User: A lone tryptophan stands out among the strands of this binding site, on a YadA C-terminal domain-containing protein from Proteus.

The target: MNDRIDENAKKANAGIASVAAMTNIPYVNYQKFSVGAGLGNYRNGNAIAVGMQYKLNENTHVRASTSWNSSDSAVFGGGIAIGW

The starting minibinder: SNYYSEKIALKVIEILAAQKDFFREYAGDEEAREEVPIKIQNRFLSMGEAASTGDVDKAIEAAEEFLEEVEKYDSDSSRELAASIENFIEVLQ

Predicted starting complex, target first:
Amino acid sequence: MNDRIDENAKKANAGIASVAAMTNIPYVNYQKFSVGAGLGNYRNGNAIAVGMQYKLNENTHVRASTSWNSSDSAVFGGGIAIGW
Amino acid sequence: SNYYSEKIALKVIEILAAQKDFFREYAGDEEAREEVPIKIQNRFLSMGEAASTGDVDKAIEAAEEFLEEVEKYDSDSSRELAASIENFIEVLQ
Repeated sequence: MNDRIDENAKKANAGIASVAAMTNIPYVNYQKFSVGAGLGNYRNGNAIAVGMQYKLNENTHVRASTSWNSSDSAVFGGGIAIGW
Repeated sequence: SNYYSEKIALKVIEILAAQKDFFREYAGDEEAREEVPIKIQNRFLSMGEAASTGDVDKAIEAAEEFLEEVEKYDSDSSRELAASIENFIEVLQ
């Protein structure tokens, strides 16, 4: 039985689900600071995420988020958006 | 309007980073891994919602409830998360 291969696939699917959850958090933009939540699924992987968005100025936002998934692991990430 | 200082945003980022470490530490605990991440994420959302309104008293109250939930645990990661929540409360005061 290839239990190690199946377990690695499950972990990978859950990690992908975590990223999907984090990328789909719908932040509101009428406030300088907002929080939100997202969900993700990929194959047998599922995840939930929460995060924040902060408007540094009219043209610049920063985000950070943390996810928990069906392989009992956590993912943290962030980013910045600049517009003109 | 409801404004936030840069200091509040930085403290929330610290909380998110500490949540990750806390979740990872309790991943092997059968009871904690099924309940704790959901409870902690709900507390984070409640605190963040309160903070977004600009109501300092409401934000502190929600952060204190979050802290109480975290303080049920006795580990390095739970102490780090608790400390990050305390830092958030301090910035509001």

How do they meet?

Reply: Two binder helices lie across the target's largely hydrophobic strands, from Phe33 and Tyr54 to Trp68. All structures and binding effects here are computed, not measured.

User: Do serine in place of Ile13, phenylalanine in place of Leu16, arginine in place of Gln19 and asparagine in place of Gln41 make a better or worse binder?

Reply: A far worse one is predicted, with no reliable pose. Originally, Ile13 and Leu16 on the first helix cover target Met52 and Ala64, while Gln41 on the second meets target Ile48 and Val50. No single mutation can be blamed.

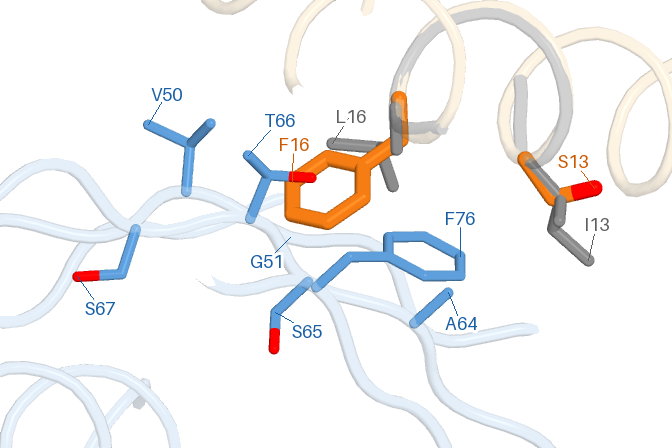
Phenylalanine in place of Leu16 and serine in place of Ile13 on the earlier pose, with old side chains gray, new ones orange and target residues, including Ala64, blue. Only one of the repeated predictions is pictured each time, with dashes for its possible hydrogen bonds; the text counts only contacts that most of the models share.

User: Does valine in place of Leu16 leave binding unchanged?

Reply: No, predicted binding drops sharply, and docking becomes uncertain. Leucine contacts target Val50, Gly51, Met52, Ala64 and Phe76. Shorter valine probably cannot fill the space above the small glycine and alanine.

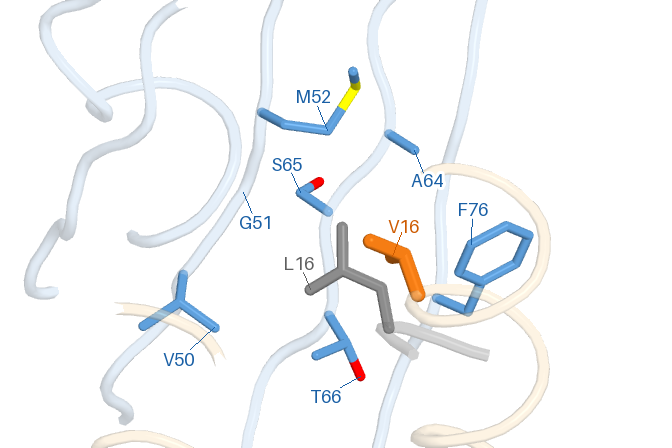
Valine in place of Leu16, by target Gly51 and Ala64.

User: Classify glutamine in place of Tyr4, valine in place of Ala9 and Leu16, and phenylalanine in place of Leu45: enhancing, neutral or detrimental?

Reply: Strongly detrimental to predicted affinity, with no dependable pose. Tyr4 normally meets target Phe33, Ala9 target Tyr54, and Leu45 target Gly36, Ala37 and Val50. The Leu16 mutation alone could account for the loss.

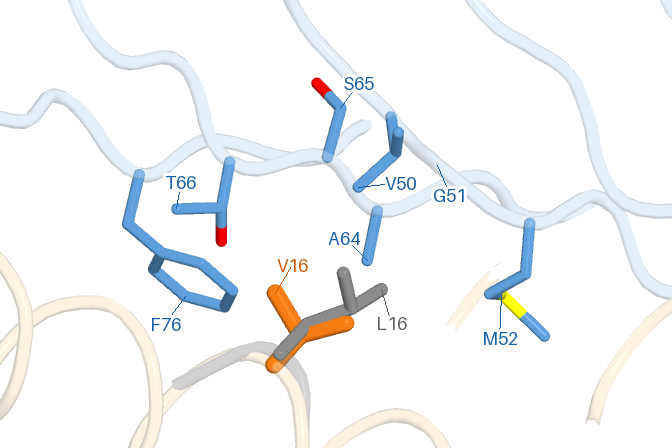
Valine in place of Leu16 on the earlier pose, near target Met52 and Ala64.

User: Does valine in place of Ala27 weaken or strengthen the association?

Reply: It is predicted to do neither, so alanine stays. Either side chain in this binder loop rests against target Asp72, whose charge probably offers extra hydrocarbon little.

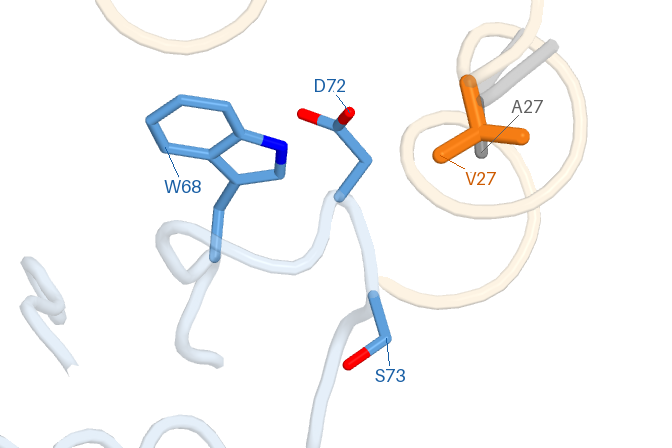
Valine in place of Ala27, beside target Trp68 and Asp72.

User: Tell me whether glutamate in place of Ser5 binds better or worse than the running best.

Reply: Better, as modelled, and it is kept. Serine on the first helix only grazes target Tyr54, whereas glutamate lies against both Tyr54 and Lys32. Its length, and a charge opposite to lysine's, plausibly help.

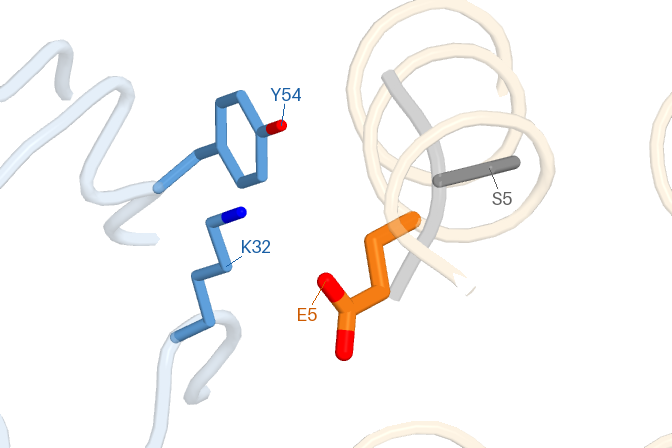
Glutamate in place of Ser5, with target Lys32 and Tyr54.

User: Tell me whether leucine in place of Ser52 affects binding.

Reply: It seems to: predicted binding weakens greatly. On the second helix, both residues touch target Phe33, but the backbone hydrogen bond to target Gln31 disappears, and binder Ile8 loses Phe33. Leucine may crowd this corner.

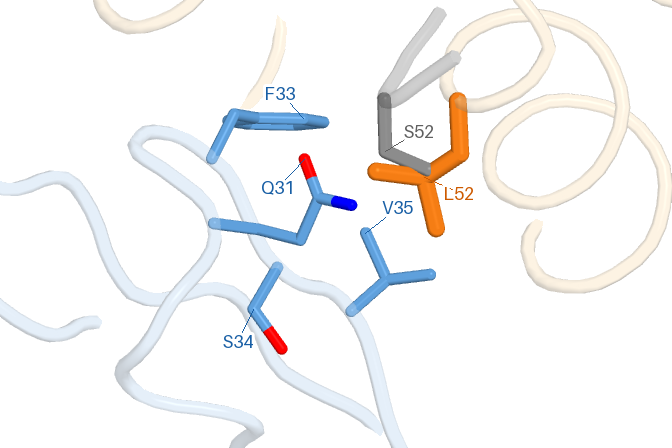
Leucine in place of Ser52, near target Gln31 and Phe33.

User: Is the binder better or worse with tryptophan in place of Asn2, Ile13 and Leu45, and tyrosine in place of Lys20?

Reply: Much worse in prediction, with no convincing placement. Ile13 had fitted against target Met52, Lys20 against target Ala74 and Phe76, and Leu45 over target Gly36. So many large rings may hold the helices off the strands.

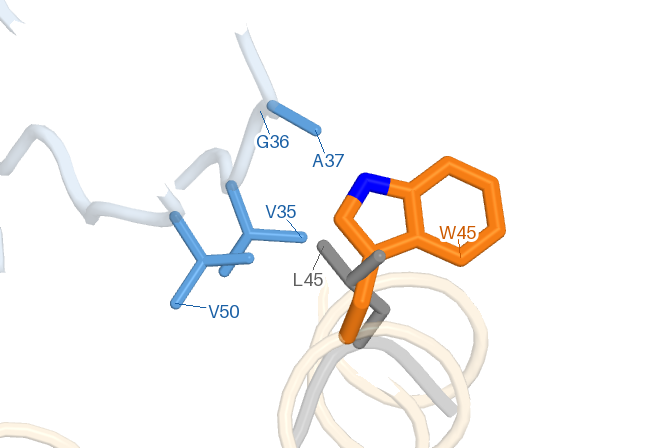
Tryptophan in place of Leu45, by target Gly36, Ala37 and Val50.

User: Is binding unchanged with isoleucine in place of Leu16?

Reply: No, computed binding falls steeply, and no clear pose emerges. Isoleucine matches leucine's size but branches nearer the backbone, suggesting that the patch around target Gly51 and Ala64 selects for shape.

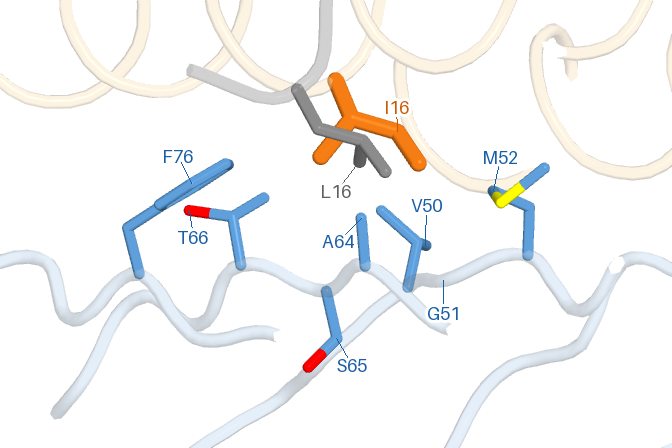
Isoleucine in place of Leu16, by target Gly51 and Ala64.

User: How would you classify serine in place of Glu6, isoleucine in place of Leu16, alanine in place of Gln41 and valine in place of Leu45?

Reply: As severely detrimental to modelled affinity, leaving the pose unresolved. Side chains that reached target Tyr54, Ile48 and Val50 are shortened, but their effect cannot be separated from the already damaging isoleucine.

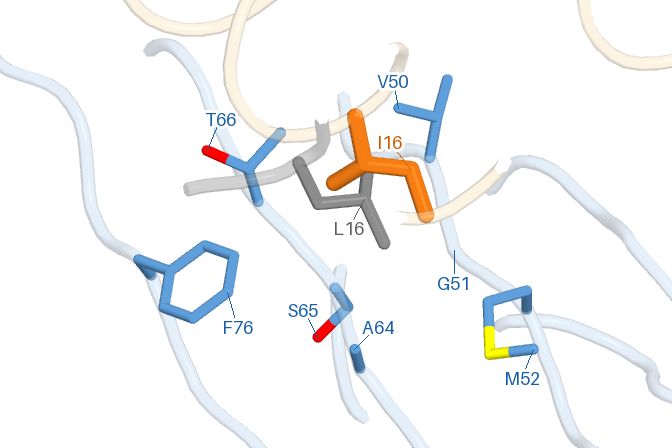
Isoleucine in place of Leu16, near target Val50, Met52 and Phe76.

User: Do isoleucine in place of Ala9, lysine in place of Gln19, glutamate in place of Arg24 and aspartate in place of Ala27 weaken or strengthen association?

Reply: They are predicted to weaken it. Ile9 adds target Phe33 and Met52, but Arg24's hydrogen bond to the target Ala74 backbone goes, and Asp27 leaves target Asp72, perhaps through repulsion. Binder Ile8, Ile13 and Leu16 also lose contacts, and the variant is dropped.

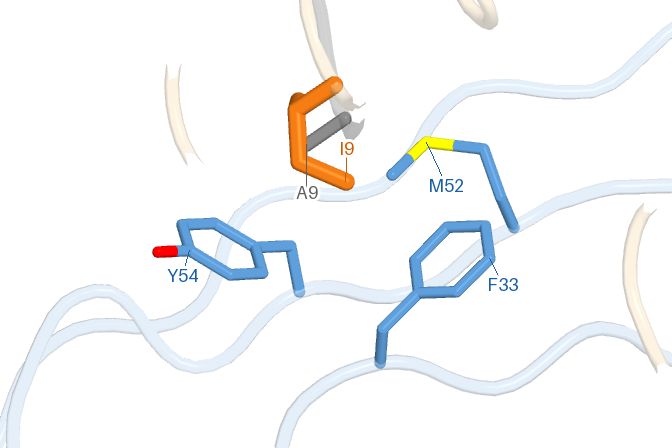
Isoleucine in place of Ala9, with target Phe33, Met52 and Tyr54.

User: Does histidine in place of Lys20 bind better or worse than the running best?

Reply: Better, by prediction, and it carries forward. This first-helix residue keeps target Ala74 and Phe76 and adds Val75, so a compact ring may suit that nonpolar strand. Binder Gln41 gains a hydrogen bond to the target Ile48 backbone, although binder Leu16 loses its contacts with Val50 and Phe76 and its backbone bond to Thr66 on the target.

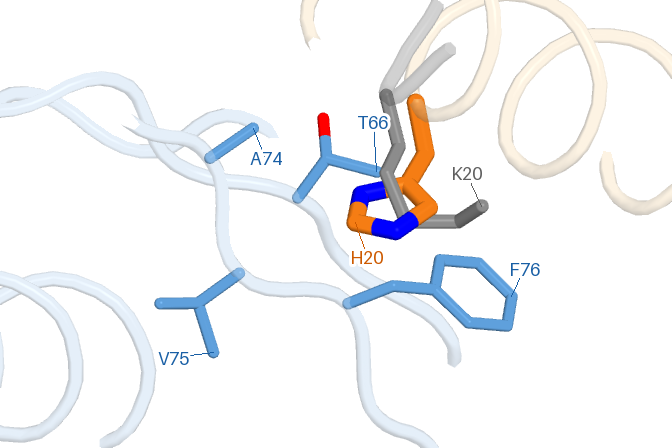
Histidine in place of Lys20, beside target Ala74, Val75 and Phe76.

User: Do proline in place of Leu16, lysine in place of Gln19, arginine in place of Phe23 and isoleucine in place of Leu45 affect binding?

Reply: Apparently: modelled binding is far weaker, without a trustworthy pose. Proline probably distorts the first helix, and arginine puts charge where Phe23 met target Trp68 and Ala74, though neither is tested alone.

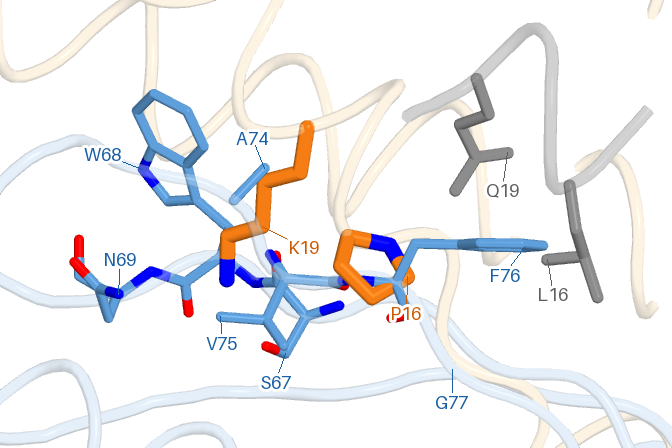
Proline in place of Leu16 and lysine in place of Gln19 on the earlier pose, with target Trp68 and Phe76.

User: Do valine in place of Ile8 and glutamine in place of both Tyr26 and Glu34 give a better or worse binder?

Reply: A better one is predicted, and all three are kept. Gln34 on the second helix hydrogen-bonds to the target Asn69 backbone, where glutamate made no lasting contact, perhaps because an amide can donate hydrogen. Val8 retains target Phe33, which binder Ala9 now also reaches, while Gln26, like tyrosine, only skims target Trp68. The credit cannot be divided.

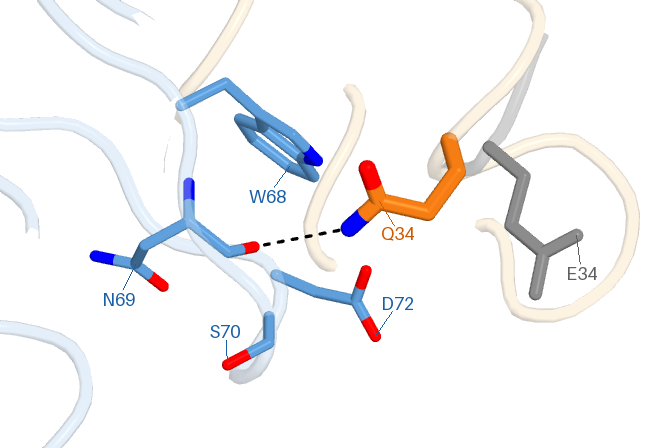
Glutamine in place of Glu34, near target Trp68 and Asn69.

User: Do lysine in place of His20, methionine in place of Phe23 and alanine in place of Gly48 leave binding unchanged?

Reply: No, expected binding goes far down. Lys20 trades target Val75 for Thr66, Met23 keeps target Trp68 and Ala74, and Ala48 settles on target Val35. Binder Leu16 shifts from target Gly51 and Met52 toward Thr66 and Phe76. Undoing the histidine probably contributes, but the contacts hardly explain so large a loss.

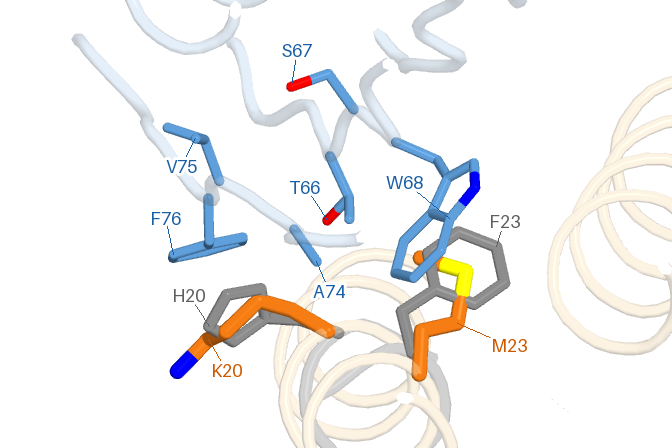
Lysine in place of His20 and methionine in place of Phe23, with target Trp68, Ala74 and Phe76.

User: Are glutamate in place of Gln19, glycine in place of Gln34 and asparagine in place of Leu45 enhancing, neutral or detrimental?

Reply: Highly detrimental in prediction, with docking uncertain. Glycine removes the side chain that bonded to target Asn69, and polar asparagine probably suits target Ala37 and Val50 poorly. Gln19 had made little contact.

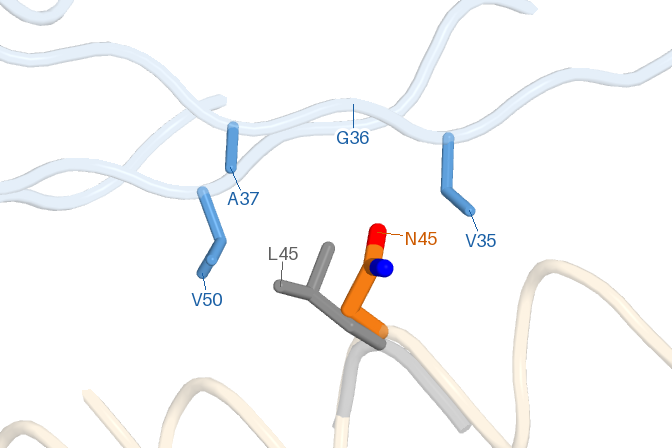
Asparagine in place of Leu45, by target Gly36, Ala37 and Val50.

User: Does threonine in place of Ile15 weaken or strengthen association?

Reply: It greatly weakens the computed association. Neither residue holds a target contact, yet binder Leu16 loses target Gly51 and Met52 while gaining Ser65, and binder Phe23 loses target Ala74. Isoleucine may brace the first helix within the binder's fold.

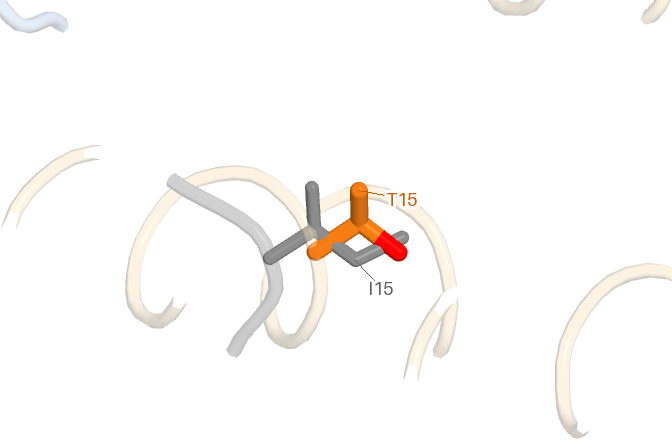
Threonine in place of Ile15, with no target residue near enough to draw.

User: With alanine in place of Leu16 and Pro37, lysine in place of His20 and serine in place of Ala27, is binding better or worse than the running best?

Reply: Far worse, as modelled, and no pose is credible. Ala16 probably leaves a gap over target Gly51 and Ala64, and the ring that met target Val75 is gone. The other two mutations lie near target Trp68, their shares unknown.

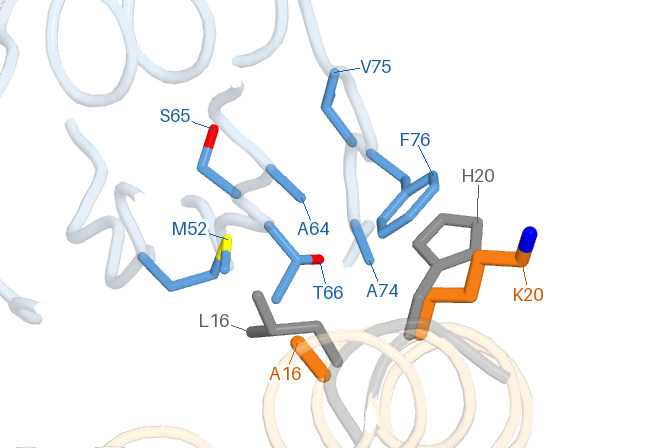
Alanine in place of Leu16 and lysine in place of His20 on the earlier pose, near target Ala64 and Phe76.

User: Tell me whether methionine in place of Ile13 and Gln41, alanine in place of Pro37 and arginine in place of Thr53 affect binding.

Reply: They seem to: predicted binding improves, and all are kept. Met13 reaches target Ala64 as well as Met52. Met41 gives up glutamine's hydrogen bond but adds target Ala49 and Ser67 to Ile48 and Val50. Binder Ala37 still meets target Trp68, and Arg53 merely brushes target Gln31. Flexible methionines may follow this hydrophobic surface well, though neither is isolated.

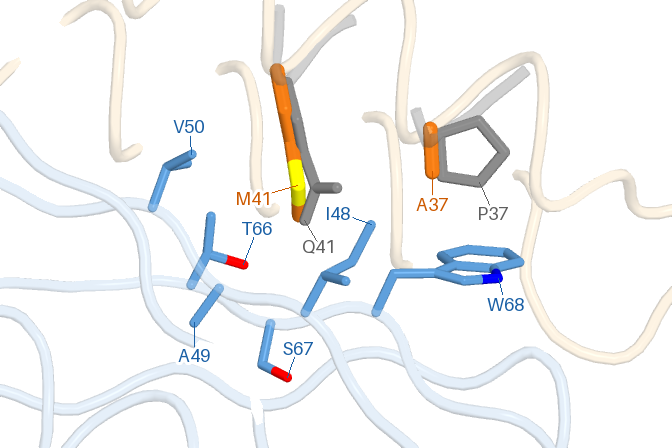
Methionine in place of Gln41 and alanine in place of Pro37, with target Ile48, Val50 and Trp68.

User: Which design is best overall?

Reply: That latest variant, predicted to bind far better than the start: SNYYEEKVALKVMEILAAQHDFFREQAGDEEARQEVAIKIMNRFLSMGEAASRGDVDKAIEAAEEFLEEVEKYDSDSSRELAASIENFIEVLQ

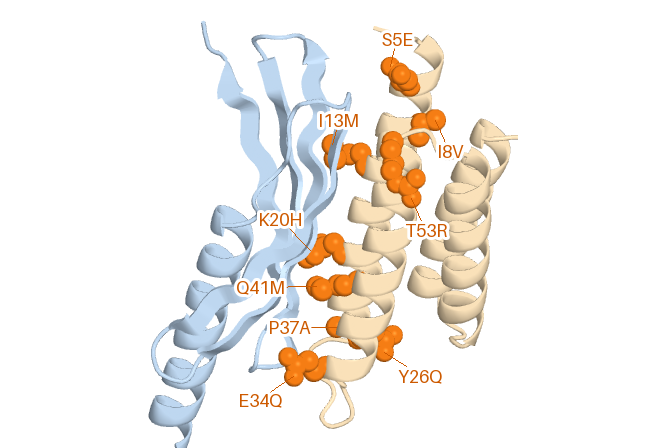
The final complex, with the target pale blue, the binder pale orange and side chains differing from the start as orange spheres.

User: What does this target want from a binder?

Reply: The predictions favor closely fitted hydrophobic side chains across the strands. The clearest need is binder Leu16 over target Gly51 and Ala64, apparently supported by binder Ile15. Binder Val12, Phe23, Phe44 and Leu45 extend the packing from target Phe33 to Trp68, although none is varied alone.

Single mutations support glutamate at binder position 5 beside target Lys32, histidine at 20 along target Ala74 to Phe76, and a small serine at 52. Methionines at 13 and 41 and glutamine at 34 are favored only as parts of combinations.

The predictions disfavor valine or isoleucine at 16, threonine at 15 and leucine at 52. Less certainly, they argue against crowding the interface with large rings or putting acidic residues near target Asp72.